Q: The target is a type I restriction-modification DNA specificity domain-containing protein from an unclassified Clostridium, and the binder is a 65-residue minibinder.

Target sequence: MSKVKLSEIGTFKNGLNFSAERVLSGCKMIGVPDFGDNYLAKLDGLKEVDEDIVSTDYLLQDNDILFVRSNGNKNLVGRAMLIEKIKEKVTFSGFCIRFRITNNNVNPLYMLYLFKSPLFRKLFSNTQQTSISNLNQEILGNIEVELPIIGQQNRIVKVIHGITRKIENNKRINDNLPHQSLMVA

Starting design: DDDDDDDDDEEEERIIEKIQDLFEKIAKKYAKDKEERKNLLKFLFPMLEPVDLKDVEKILKKELQ

Predicted starting complex, target first:
Amino acid sequence: MSKVKLSEIGTFKNGLNFSAERVLSGCKMIGVPDFGDNYLAKLDGLKEVDEDIVSTDYLLQDNDILFVRSNGNKNLVGRAMLIEKIKEKVTFSGFCIRFRITNNNVNPLYMLYLFKSPLFRKLFSNTQQTSISNLNQEILGNIEVELPIIGQQNRIVKVIHGITRKIENNKRINDNLPHQSLMVA
Amino acid sequence: DDDDDDDDDEEEERIIEKIQDLFEKIAKKYAKDKEERKNLLKFLFPMLEPVDLKDVEKILKKELQ
Repeated sequence: MSKVKLSEIGTFKNGLNFSAERVLSGCKMIGVPDFGDNYLAKLDGLKEVDEDIVSTDYLLQDNDILFVRSNGNKNLVGRAMLIEKIKEKVTFSGFCIRFRITNNNVNPLYMLYLFKSPLFRKLFSNTQQTSISNLNQEILGNIEVELPIIGQQNRIVKVIHGITRKIENNKRINDNLPHQSLMVA
Repeated sequence: DDDDDDDDDEEEERIIEKIQDLFEKIAKKYAKDKEERKNLLKFLFPMLEPVDLKDVEKILKKELQ
């Protein structure tokens, strides 16, 4: 295990503020309402924004991690999701911060599970009292985490992500199959 | 199937303890050493969610087989 600052293993970027008057489409946007208790972002049903106003630097890529940076409900600040399986242009709200891992010895799913862990969330509480309803790149970038070598990260993720997907899949099967049969009738 | 006298923090505590024991067994099965086992447990224990505890128990027992 070695201690590293988040700013040493990735880069942070604030999202865009969008005008409500732009009705054109072409780019999906993740905002605060799209954060729940889910680990992976759900890319169906997102708001759309005008793709012409979204520069390439603000497009999400697979393995990006988003945080809620500000919200009136403090319990939402610091929630995290991983982006995967992007098939179209997706950007993110100015109420979110993107963390993009740049170190090849860091597993993005390991980092996601770390960010959603109670231990990591406690670091927010102990780092500063000033993060009441706002989180910023400097606060996040200065957080130190202990990372095992990549081999251990991969072994841990294989176990915890495998279990997590089985739990989520059981919820979806129980909710969808009986409900879909009734809806079709 | 059994809904008699299910009013209970104590019964839920017993299920939680069973799941915690299953997490320990899973960590012992997959972790390479004691340090990795401790690290893996830090991610497993937060998976406790009261609503779906019986489903979680079933999944974990299957994983140990």

How does this design sit on the target?

A: Every structure and binding outcome here is a computer prediction, not a measurement. The binder has three helices. From the second, Leu40, Phe43, Leu44 and Met47 lie along a nonpolar stripe of the target formed by Ile156, Val159, Ile160 and Ile163. The other helices add contacts, while binder Glu36 and Glu63 form salt bridges with target Arg155 and Lys166. This is the first baseline, and any variant that ranks better replaces it.

Q: What does L40I do in the first round?

A: It ranks worse and is dropped. Binder Leu40 touches target Ile156 and Val159, whereas isoleucine trades Val159 for Ile160. Binder Asn39 also loses its hydrogen bonds to target Tyr110 and Gln152. Isoleucine branches closer to the backbone, which may fit this spot less well.

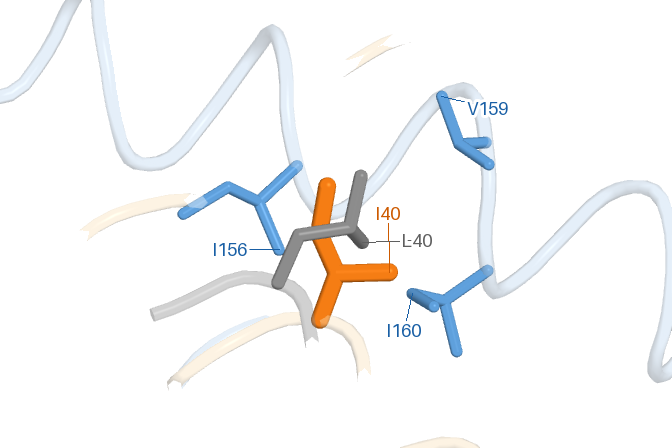
L40I beside target Ile156, Val159 and Ile160, with the old side chain gray, the new one orange and target residues blue. Here and below, any dashes link polar atoms that lie close in one sampled model; the discussion ignores those that don't recur across predictions.

Q: What about Y30S/E36K/I59S?

A: That variant is a far poorer predicted binder, with no reliable placement on the target. In the baseline, binder Tyr30 covers target Val159, and binder Ile59 meets target Lys166, Ile167 and Asn170. Serines would shrink both contacts, and binder Lys36 would face a like charge in target Arg155. Any of these could contribute.

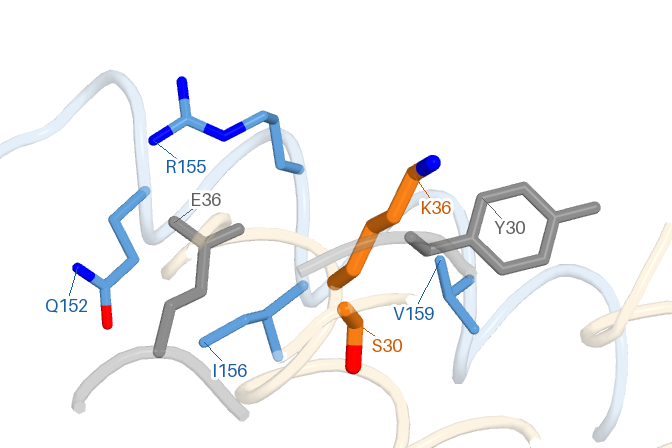
E36K and Y30S, laid onto the earlier pose, near target Gln152, Arg155 and Val159.

Q: How does K32W/M47R/E49R fare?

A: It ranks worse, and the binder shifts. Binder Trp32 reaches target Ile156 and Val159, and binder Arg49 meets target Lys171. However, binder residue 47 leaves target Ile160 and Ile163 to hydrogen-bond with target Tyr39. Losing that nonpolar contact may outweigh the gains, though the changes are not separated.

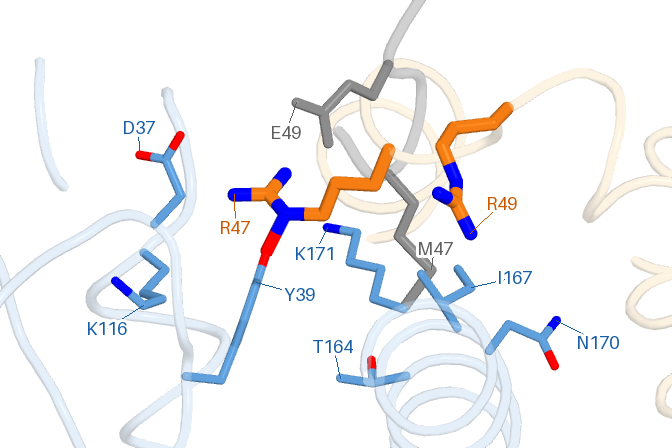
M47R and E49R with target residues including Tyr39, Ile167 and Lys171.

Q: And E35D/P50V?

A: This is a far better predicted binder and becomes the baseline. Binder Pro50 has no consistent target contact, but Val50 rests against target Ile167. Removing proline may also steady the second helix. Binder residue 35 merely loses a glancing contact with target Met1. The valine offers a plausible explanation, but neither change is tried alone.

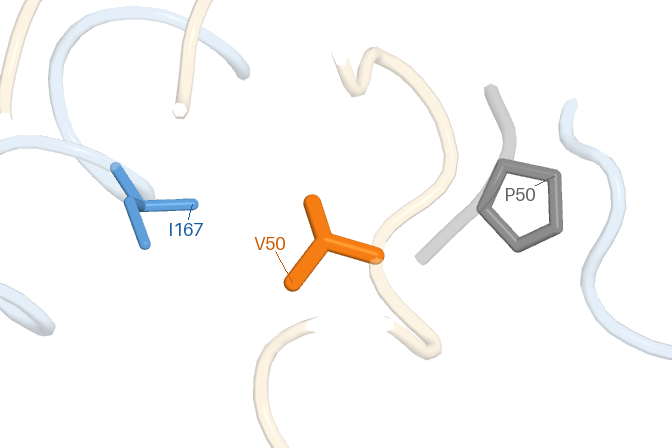
P50V beside target Ile167, with the old binder laid onto the new pose.

Q: What happens with N39D/F43M?

A: The pair is predicted to be harmful and is not kept. Binder Asp39 retains the hydrogen bonds to target Tyr110 and Gln152. Binder Met43 still meets target Tyr110, Tyr113, Leu114 and Ile160, but lacks phenylalanine's contact with Ile156. The cost could come from the more flexible side chain or from aspartate's charge beside nonpolar surface.

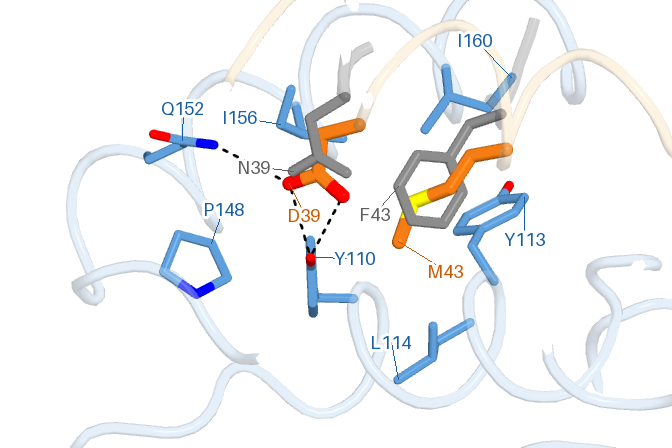
F43M and N39D among target Tyr110, Tyr113, Leu114, Gln152 and Ile156.

Q: What does E49D do?

A: It is predicted to be harmless, with no gain, so the baseline stays. Binder Glu49 forms a salt bridge with target Arg121, which the shorter aspartate does not maintain. That bridge apparently contributes little.

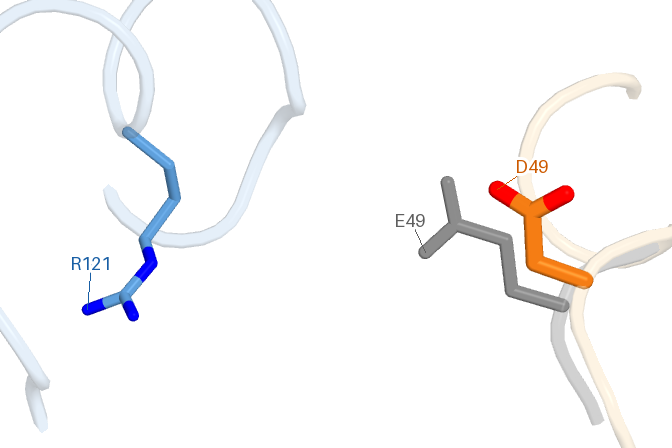
E49D beside target Arg121.

Q: How about F43H?

A: It ranks far worse, and the binder's position becomes uncertain. Binder Phe43 sits in a cluster of target Tyr110, Tyr113, Leu114, Ile156 and Ile160. Histidine keeps a ring, but its polar nitrogens need hydrogen-bond partners, which this largely nonpolar site probably supplies poorly.

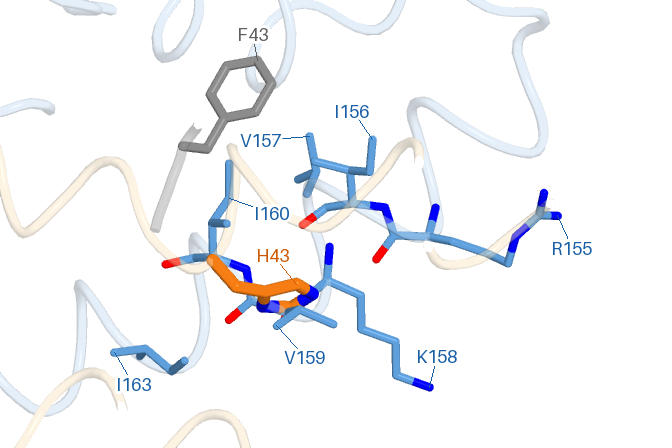
F43H, laid onto the earlier pose, with target residues including Ile156, Val159 and Ile160.

Q: What comes of V51K?

A: It is predicted to be helpful and joins E35D/P50V in the baseline. Binder position 51 lies in the loop after the second helix, where neither valine nor lysine holds a lasting contact with the target. The contacts do not explain the gain.

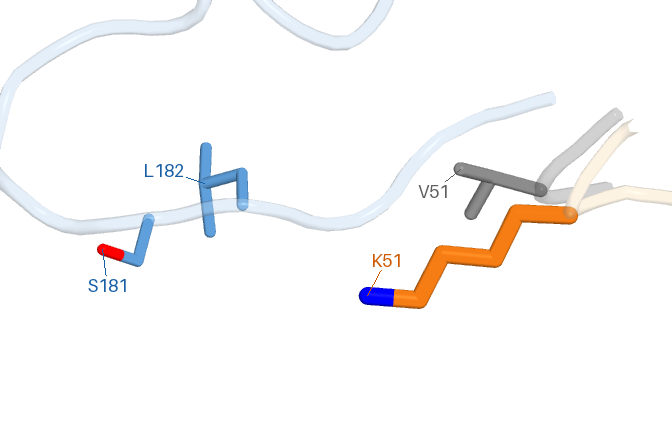
V51K with target Ser181 and Leu182.

Q: Where does L44I/E49Q land?

A: It is a far poorer predicted binder. Binder residue 44 moves from grazing target Ile160 and Ile163 to lying against Ile156 and Val159, while binder Gln49 loses the bridge to target Arg121. Binder Phe43 and Pro46 also lose target Leu114 and Pro118, respectively. Since E49D gives up the same bridge harmlessly, suspicion falls on L44I.

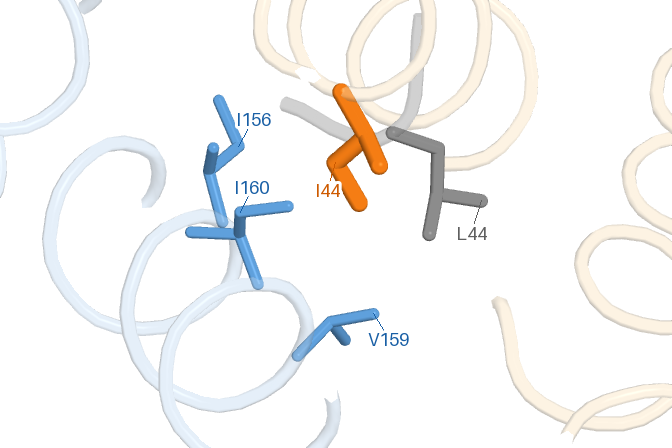
L44I near target Ile156, Val159 and Ile160, with the old binder laid onto the new pose.

Q: What about E36D/L40I/I59V?

A: The combination ranks worse. Binder Asp36 keeps the bridge to target Arg155 but leaves Gln152, binder Ile40 loses target Val159, and binder Val59 exchanges target Asn170 for Ile163. The hydrogen bonds from binder Asn39 also disappear. Each change preserves its chemical class, so side-chain length and shape seem to matter.

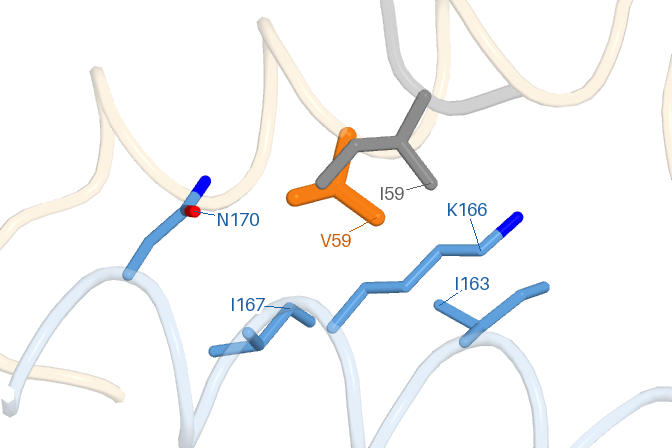
I59V beside target Ile163, Lys166, Ile167 and Asn170.

Q: And a round with E36D/L40I/F43L?

A: It is predicted to be very harmful. Binder Asp36 now hydrogen-bonds to target Gln152 without bridging to Arg155. Binder Ile40 again misses target Val159, and binder Leu43 misses target Ile156. These losses on successive helical turns may compound one another.

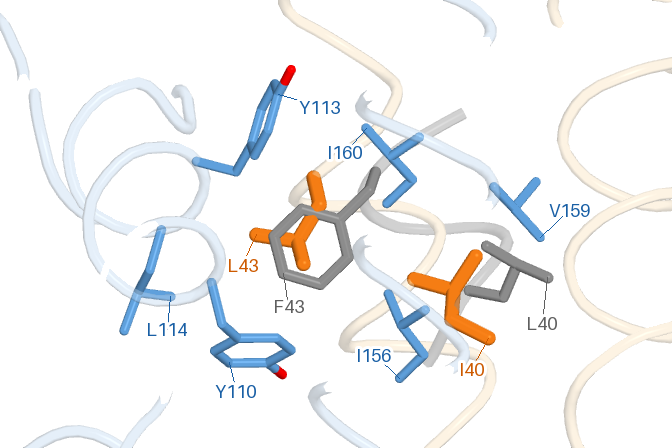
F43L and L40I among target Tyr110, Tyr113, Leu114, Ile156 and Val159.

Q: What does L44I do alone?

A: It ranks far worse, so it needs no help from E49Q to cause a large drop. Binder Leu44 only brushes target Ile160 and Ile163, and isoleucine keeps no regular contact. Other contacts rearrange, with binder Phe23 and Leu40 replacing Met47 against target Ile160. Leucine may help set how the binder's helices fit together.

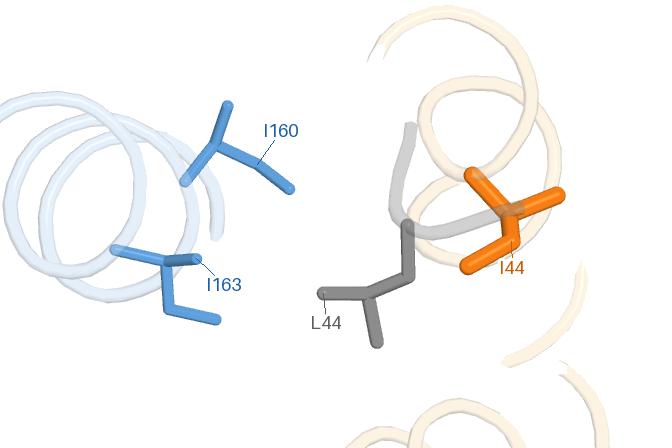
L44I beside target Ile160 and Ile163.

Q: How does K42Q compare?

A: It ranks about the same and is not carried forward. Binder Lys42 just skims target Leu119, whereas glutamine contacts Pro118 and Leu119 and hydrogen-bonds to the latter's backbone. Meanwhile, binder Asn39 loses its bond to target Gln152, and binder Met47 leaves target Ile160. Gains and losses may cancel.

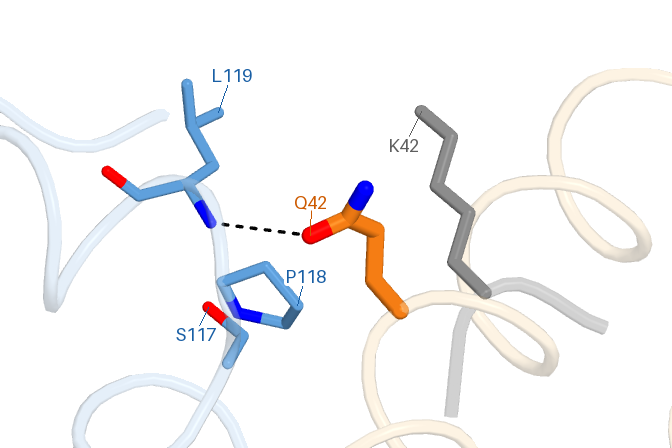
K42Q near target Ser117, Pro118 and Leu119.

Q: What about L40I alone on this baseline?

A: Once again it gives a poorer predicted binder. Binder Asn39 and Met47 lose the same contacts as with the harmless K42Q, so those losses seem an insufficient explanation. More telling, binder Ile40 misses target Val159 in every variant that carries it, suggesting that leucine's reach matters.

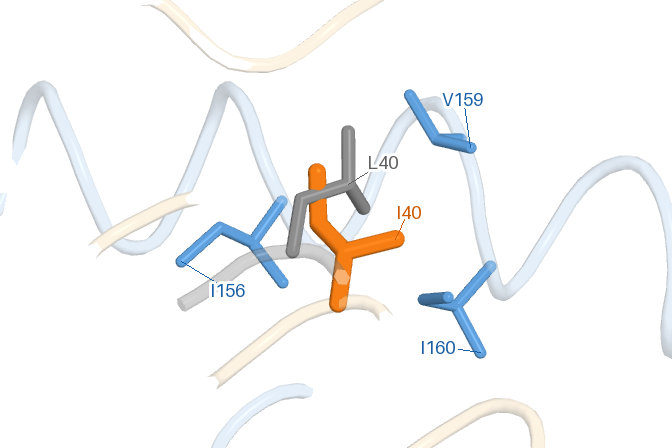
L40I with target Ile156, Val159 and Ile160.

Q: How does E36D/F43L turn out?

A: It ranks far worse. Binder Asp36 bridges to target Arg155 and hydrogen-bonds to Gln152, but binder Leu43 loses target Ile156, and binder Asn39 loses its bond to target Tyr110. Shortening both side chains may seat the helix less well, though their shares of the loss are unknown.

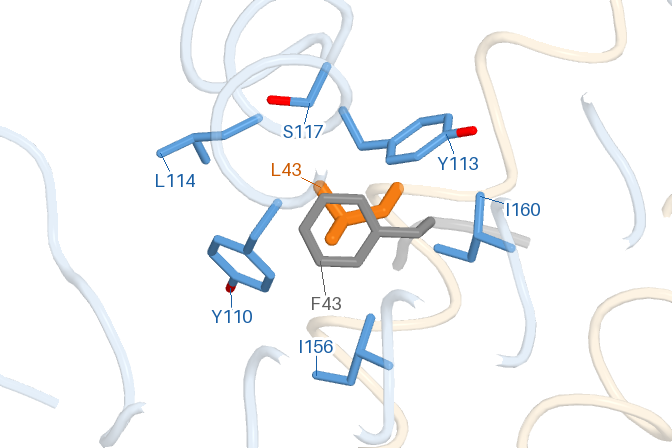
F43L among target Tyr110, Tyr113, Leu114, Ile156 and Ile160.

Q: And F43L/P46G/K51Y?

A: This is a better predicted binder and becomes the baseline. Where binder Lys51 has no stable contact, Tyr51 lies against target Tyr39, Thr164, Ile167 and Glu168, and hydrogen-bonds to Glu168. The backbone of binder Met47 gains a bond to target Tyr39, while binder Val50 leaves target Ile167.

Binder Leu43 keeps target Tyr110, Tyr113 and Leu114 but loses Ile156 and Ile160. Binder Gly46 only grazes target Pro118, which proline rests against. The tyrosine's broad contact, perhaps aided by a more flexible backbone, may outweigh these losses, but no variant isolates it.

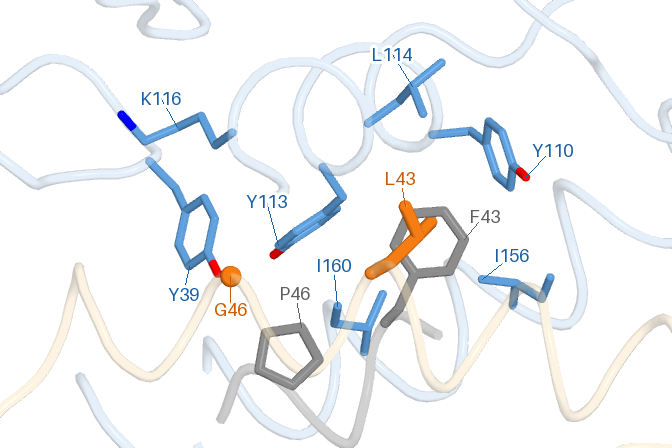
F43L and P46G with target residues including Tyr39, Tyr110, Tyr113, Leu114 and Lys116.

Q: What does E63Q do?

A: The change is predicted to be harmless, and the baseline stands. Binder Glu63's salt bridge to target Lys166 becomes a hydrogen bond, and the glutamine also touches target Ile163. A neutral polar partner appears sufficient here.

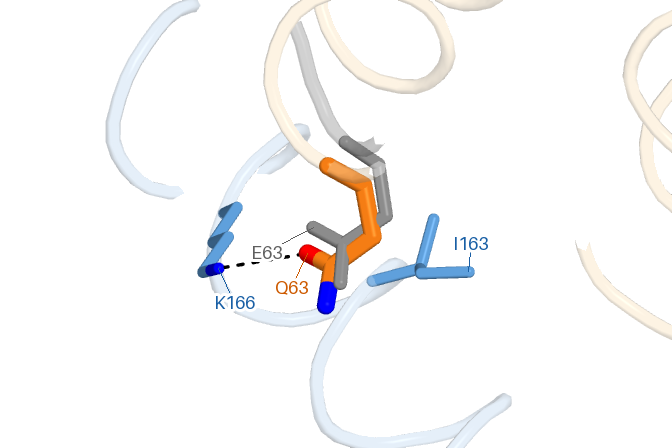
E63Q beside target Ile163 and Lys166.

Q: Which design is best overall?

A: The one carrying E35D/F43L/P46G/P50V/K51Y, written relative to the successive baselines, with Tyr51 ultimately replacing the binder's original valine. It is a far better predicted binder than the start, with a confidently modelled interface.

Final design: DDDDDDDDDEEEERIIEKIQDLFEKIAKKYAKDKDERKNLLKLLFGMLEVYDLKDVEKILKKELQ

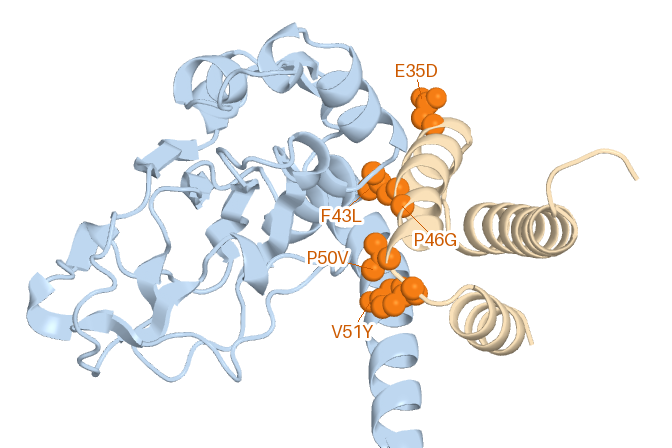
The final complex, with the target pale blue, the binder pale orange and side chains that differ from the start as orange spheres.

Q: What does this target want from a binder?

A: The predictions favor nonpolar side chains along the target's helical stripe from Ile156 to Ile167, supplied largely by the binder's second helix. They favor leucine at binder positions 40 and 44, where even isoleucine is harmful. Binder position 43 appears to need a nonpolar group against target Tyr110, Tyr113 and Leu114. Phenylalanine serves, while leucine features in an improvement only alongside P46G/K51Y.

The best design also has binder Met47, Val50 and Tyr51 covering the area around target Tyr39 and Ile167, with both prolines gone from the second helix, although those replacements come in combinations. It retains binder Tyr30 and Ile59 on the stripe and Glu36 opposite target Arg155, whereas the salt bridges from binder positions 49 and 63 each look dispensable.

The predictions argue against histidine at binder position 43 and isoleucine at 40 or 44. Less certainly, they also disfavor a charge at 47, a shorter or positive residue at 36, and smaller side chains at 30 and 59.